The starting design was a 64-residue minibinder built from three helices, modelled against the addiction module toxin RelE from Betaproteobacteria. RelE toxins are known for cutting messenger RNA on the ribosome.

Target sequence: MPKRTAPSKAASTAAPPVAEARVFKTAWFARAARKRGITDPELCKAMKEVMEGKADPLGGGVWKKRLNDNMDRSIIAAKGEKNWIFMFLFMKKDRENIDKAEETHFKKLAGSYALLTPAAITALLKSSDFVEICHEEC
Starting binder: ARAGETPGETRRRHARLRRELNRVADENPGDPMAVMAVVVEAAEGSDADDIAAILHLIRKALER

Helices 2 and 3 of the binder made the contacts, while helix 1 faced away from the target. On helix 2, binder Pro32, Met33 and Met36 lay against target Trp28, Phe88, Glu102 and Phe106, and Ala37 and Val40 met His105, Lys108 and Leu109. On helix 3, Ala48, Ile51, Ala52 and Leu55 covered a largely apolar stretch of the target from Ser112 to Leu124. Towards the end of that helix, His56 and Arg59 engaged target Asp129, and Leu62 reached Trp28. The structures and the outcomes below are all computed; they reflect predicted interface quality, and no experiment stands behind them.

Each variant was compared with the running best, which at first was the starting design.

## Variant 1: A43R/A48I/A52Q

This variant ranked far lower than the running best, which was kept. Ala43 had sat at the edge of target Ser112, Ala48 against Leu116 and Thr117, and Ala52 against Leu124. The model could not place the new side chains reliably, so their contacts are unknown. Charge at 43 and a polar amide at 52 probably suited these surroundings poorly, but the three effects cannot be separated.

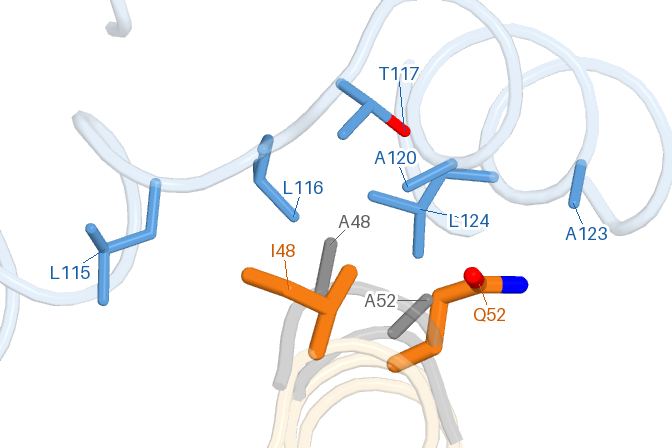
Close-up of A48I and A52Q near target Leu115, Leu116, Thr117 and Leu124, with the old side chains gray, the new ones orange and the target's residues blue. Here and below, any dashes link polar atoms that lie close in one sampled model; only those that persist from model to model count as bonds in the text.

## Variant 2: T10R/M33F

By the model, this variant was less likely to bind, and the running best stayed. Residue 10, on helix 1, had no steady target contact before or after. Phe33 kept Met33's contacts with target Phe88, Glu102 and Phe106 and added Phe90, Arg95 and Ile98, while Met36 gained Phe88. More contacts came with a lower ranking, which the contacts themselves do not explain.

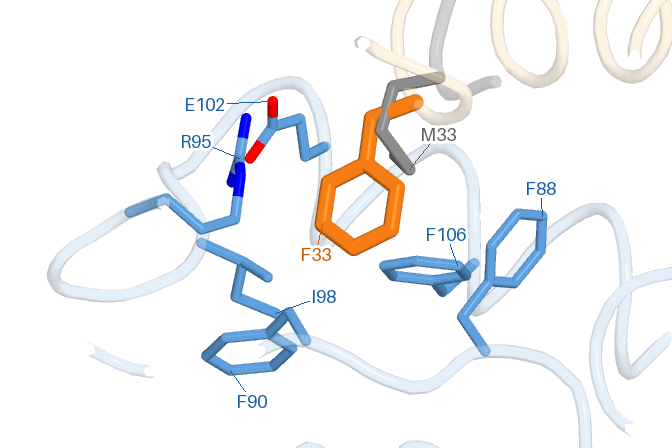
Close-up of M33F among target Phe88, Phe90, Arg95, Ile98, Glu102 and Phe106.

## Variant 3: I51S/L55S

The modelled interaction became far weaker, and the substitutions were dropped. Ile51 had rested on target Ser112, Leu115 and Leu116, and Leu55 on Tyr113 and Leu124. Neither serine could be placed with confidence. Small, polar serines probably gave up much of the apolar contact that the two larger side chains had supplied.

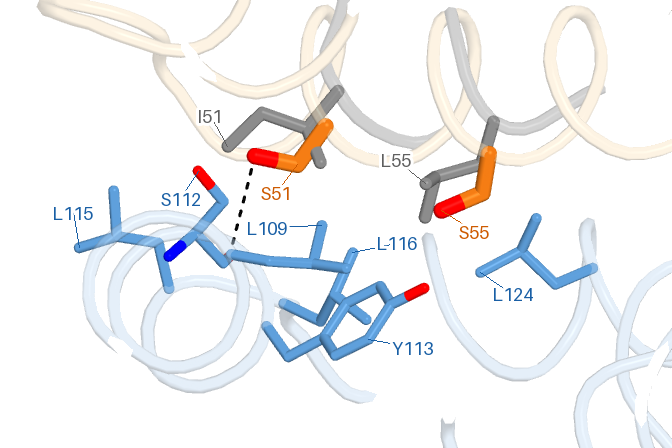
Close-up of I51S and L55S beside target Ser112, Tyr113, Leu115, Leu116 and Leu124.

## Variant 4: A37V/V40L/H56N

This variant, too, fell far below the running best, which did not change. Ala37 had touched target His105, Val40 had covered His105, Lys108 and Leu109, and His56 had hydrogen-bonded to Asp129. The replacements had no dependable placement. Extra bulk at 37 and 40 may have crowded the helix against the target, though the loss cannot be assigned to any one substitution.

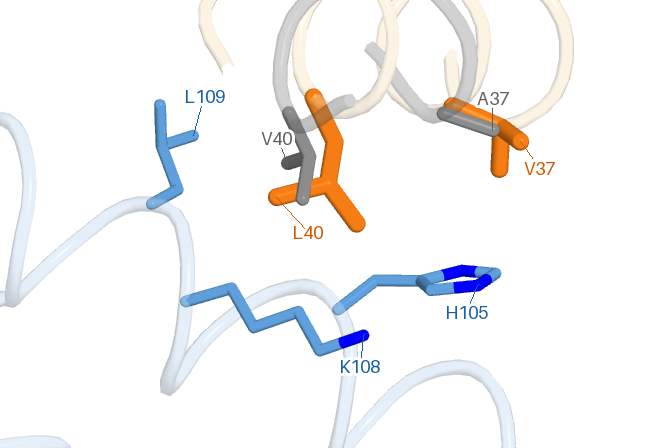
Close-up of A37V and V40L near target His105, Lys108 and Leu109.

## Variant 5: M36F/A37N/A43S

The ranking was lower, and the running best stood. Phe36 left target Phe106 for Trp28 and Phe88. Asn37 kept its contact with His105 and added a hydrogen bond to it, and Ser43 formed one with Ser112. These polar gains did not lift the prediction, perhaps because such groups can also hydrogen-bond to water when unbound.

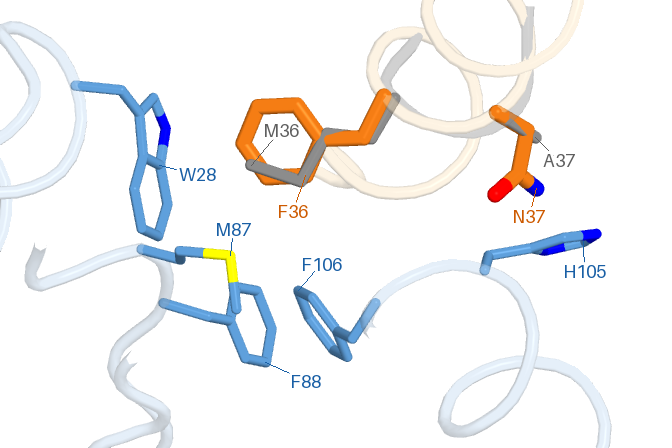
Close-up of M36F and A37N with target Trp28, Phe88, His105 and Phe106.

## Variant 6: A15R/K60E

This variant ranked higher and became the running best. Residue 15 lies on helix 1 and residue 60 on helix 3, and neither had a steady target contact before or after substitution. The contacts therefore do not explain the gain, and nothing separates the new arginine from the lysine-to-glutamate charge reversal.

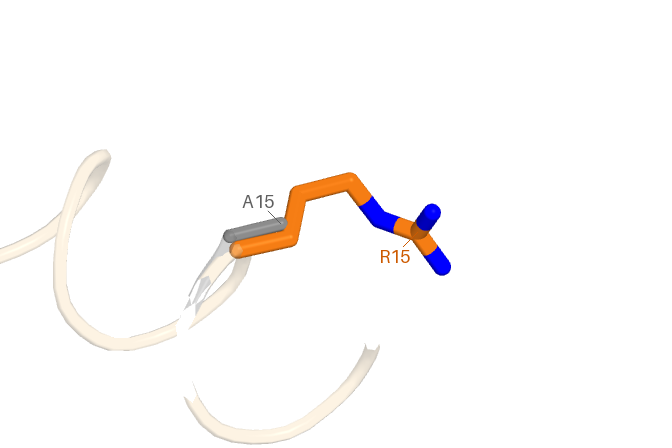
Close-up of A15R on helix 1 of the binder, with no target residue close enough to be drawn.

## Variant 7: P32G/L55A

The model made this variant far less likely to bind, so Pro32 and Leu55 were retained. Gly32 only grazed target Trp28 and Phe88, where Pro32 had rested firmly. Ala55 lost Tyr113 and kept just a marginal touch on Leu124, with another on Asp129. Ile51 picked up Tyr113, but Ala37 lost His105 and Val40 lost Leu109. Both substitutions removed apolar surface, which probably contributed to the drop.

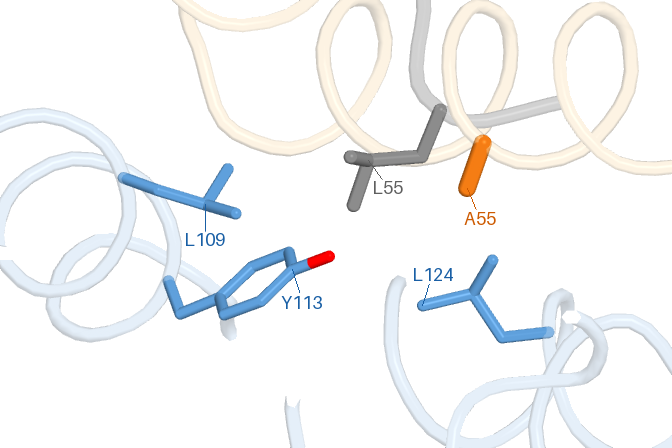
Close-up of L55A near target Leu109, Tyr113 and Leu124.

## Variant 8: L55P/L62M

A large drop in ranking followed, and neither substitution was carried forward. Pro55 still met target Tyr113 and Leu124 and even added Phe130, but Met62 lost Leu62's contact with Trp28. Elsewhere, Val40 lost His105, and Ala48 lost both Leu116 and Thr117. Proline fits poorly in the middle of a helix, so L55P may have disturbed helix 3, although L62M was not tested apart from it.

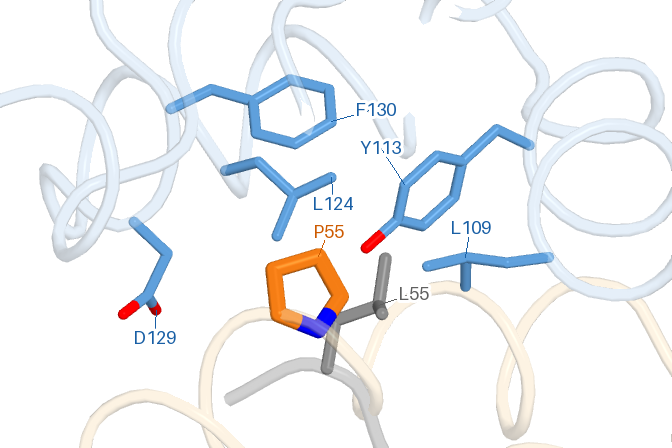
Close-up of L55P near target Tyr113, Leu124, Asp129 and Phe130.

## Variant 9: M33F/A53S

Here the modelled interaction was much weaker, and the running best remained. Phe33 held target Phe88, Glu102 and Phe106 and added Arg95, while residue 53 had no steady target contact in either form. Ala37 lost His105. As in variant 2, phenylalanine at 33 widened the contacts without a better ranking; the rigid ring may fit less well than flexible methionine.

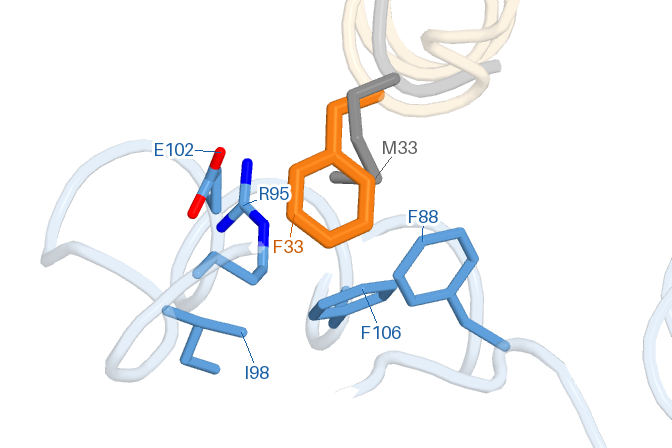
Close-up of M33F beside target Phe88, Arg95, Ile98, Glu102 and Phe106.

## Variant 10: M36F/V40T

This variant ranked level with the running best, which was left as it was. In that design Met36 touched target Leu109 as well as Phe106, and Phe36 kept both. Thr40 held His105 and Lys108 but lost Leu109. Threonine is close to valine in size, which may be why the exchange cost little.

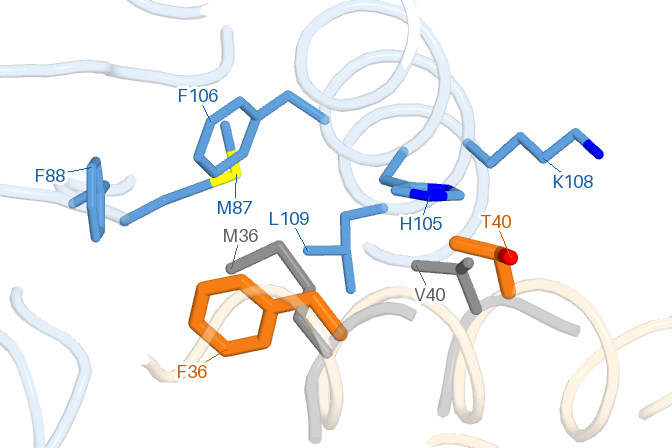
Close-up of M36F and V40T near target His105, Phe106, Lys108 and Leu109.

## Variant 11: A37V/A43G

By the model, this variant was far less likely to bind, and it was not adopted. Val37 still touched target His105, but Gly43 lost Ala43's slight contact with Ser112. Met36 moved from Phe106 and Leu109 to Trp28. Glycine makes a helix more flexible, which may have contributed, but A37V could equally have been responsible.

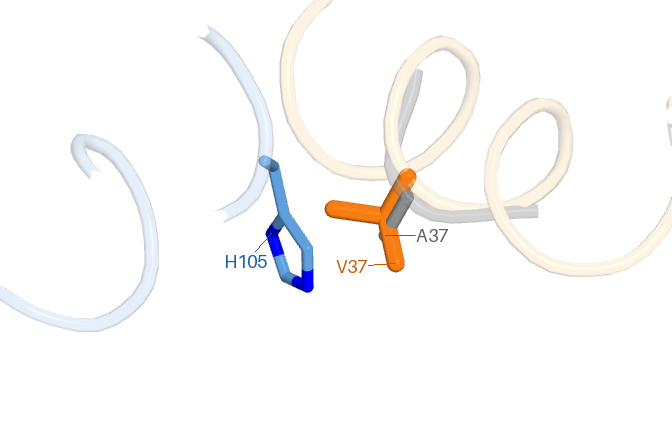
Close-up of A37V beside target His105.

## Variant 12: A48Y/A52V/R59K

The ranking fell a long way, and the running best held. Tyr48 kept target Thr117 but lost Leu116, as did Ile51, while Val52 kept Leu124 and gained Ala120. Lys59 stayed near Ala27, Ser128 and Asp129 but lost the hydrogen bonds that Arg59's side chain had made to the backbone of Ser127 and Ser128. Lysine has fewer hydrogen-bonding groups than arginine, a likely part of the loss, alongside the bulky tyrosine.

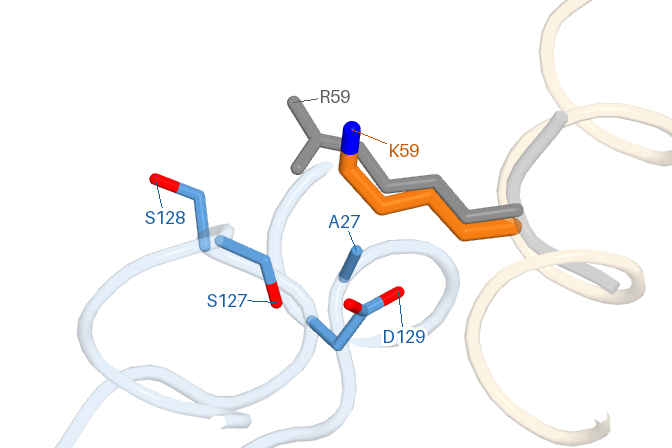
Close-up of R59K near target Ala27, Ser127, Ser128 and Asp129.

## Variant 13: M33L/A52V/H56R

There was essentially no change in ranking, and the running best was kept. Leu33 preserved all of Met33's contacts, with target Phe88, Glu102 and Phe106. Val52 again added Ala120 to Leu124, and Arg56 replaced the histidine's hydrogen bond to Asp129 with a salt bridge. Ala37 lost His105, and Ala48 lost Leu116 and Thr117. Retained apolar contact at 33 and the opposite charges at 56 may have offset those losses.

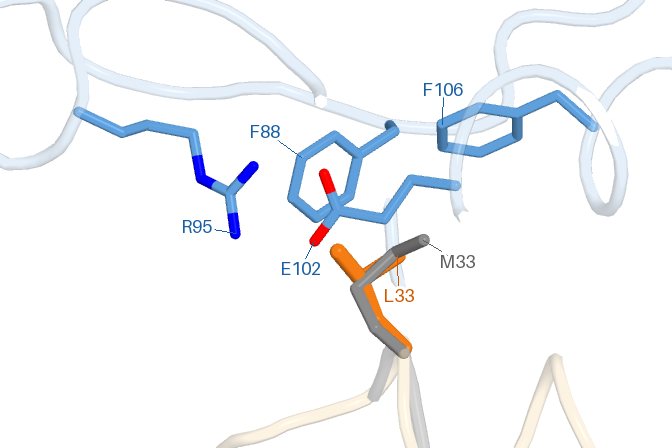
Close-up of M33L near target Phe88, Glu102 and Phe106.

## Variant 14: P32R/L55R

This variant ranked far below the running best, which was unchanged. Pro32 had rested on target Trp28 and Phe88, and Leu55 on Tyr113 and Leu124. Neither arginine had a trustworthy position. Placing positive charge in two largely apolar, aromatic-lined sites was probably unfavorable.

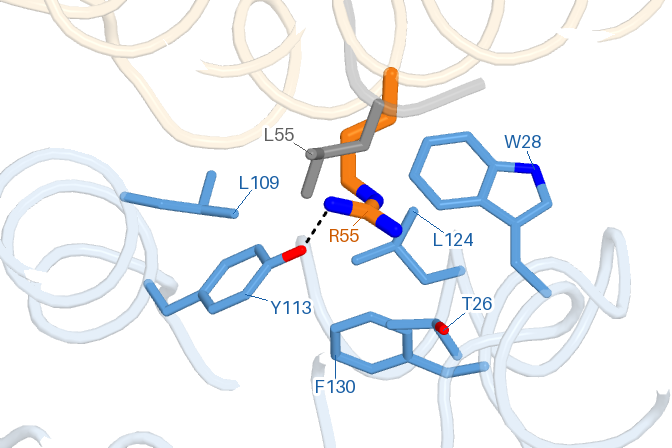
Close-up of L55R near target Trp28, Tyr113, Leu124 and Phe130.

## Variant 15: M36Y/A43L

The modelled interaction grew stronger, and this variant became the running best. Tyr36 kept target Phe106 and Leu109. Leu43 made only slight contact with Leu109 and Ser112, and Ala37 lost His105. The added apolar surface of Leu43 may have helped, but the pair was tested together.

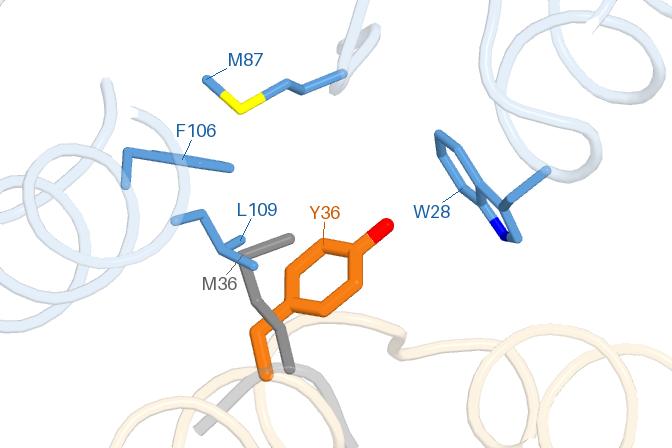
Close-up of M36Y with target Trp28, Phe106 and Leu109.

## Variant 16: A1P/E41D

This variant matched the running best without displacing it. Residue 1 had no steady target contact in either form. Asp41 kept Glu41's salt bridge with target Lys108, as expected from their shared negative charge. Binder Glu63 lost a salt bridge with target Arg31, with no visible effect on the ranking.

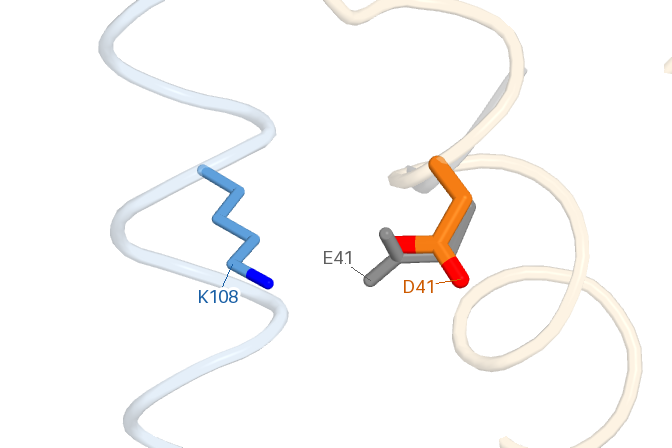
Close-up of E41D beside target Lys108.

## Variant 17: Y36M/A53S/I58Y

This variant ranked higher and became the running best. Met36, the residue present at the start, touched target His105 as well as Phe106 and Leu109. Ser53 had no steady target contact, and Tyr58 lightly touched Leu109, which Ile58 had not. Pro32 lost Phe88, and Glu63 again lost Arg31. Flexible methionine may suit this mixed site, but the gain cannot be assigned to one substitution.

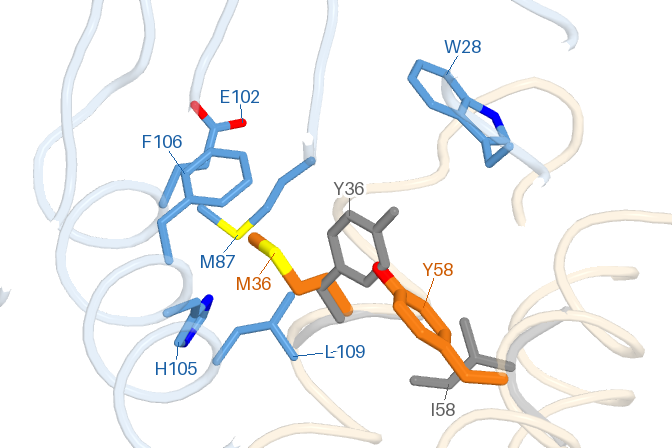
Close-up of Y36M and I58Y near target His105, Phe106 and Leu109.

Variant 17 was the overall best, and by the model it was far more likely to bind than the starting design. It differed from that design by A15R, A43L, A53S, I58Y and K60E.

Final binder: ARAGETPGETRRRHRRLRRELNRVADENPGDPMAVMAVVVEALEGSDADDIASILHLYREALER

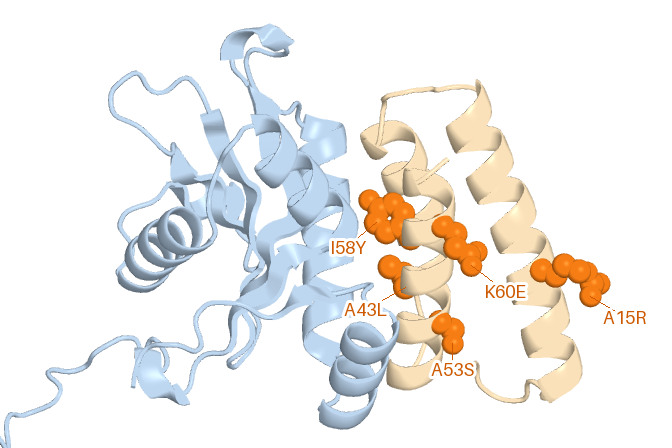
The whole final complex, with the target pale blue, the binder pale orange and the side chains that differ from the start shown as orange spheres.

## What this target wants from a binder

The predictions favored two helices presenting mostly apolar side chains, with charged or polar groups at the edges. On helix 3, Leu55 against target Tyr113 and Leu124 looked most important: serine, alanine, proline and arginine there all came with large drops, though always alongside another substitution. Ile51, Leu62 and, on helix 2, Pro32 also appeared worth keeping, on thinner evidence.

At 33, methionine or leucine was favored over phenylalanine, which reached more residues yet ranked lower both times. Position 36 accepted methionine, phenylalanine or tyrosine, depending on the accompanying substitutions. Position 40 tolerated threonine in place of valine. Alanine was the safest choice at 37, since both valine and asparagine appeared only in lower-ranked variants. At 43, leucine was the only replacement found in a higher-ranked variant; arginine, serine and glycine were not.

Small residues suited 48, while 52 accepted valine. Near target Asp129, histidine or arginine served at 56, and arginine was preferred at 59 for its bonds to the target's backbone. An acidic residue at 41 paired with target Lys108.

The predictions advised against polar or charged groups in the apolar center, proline within helix 3, and counting contacts as a substitute for fit. Substitutions away from the interface can matter too: A15R/K60E raised the ranking for reasons the contacts do not show.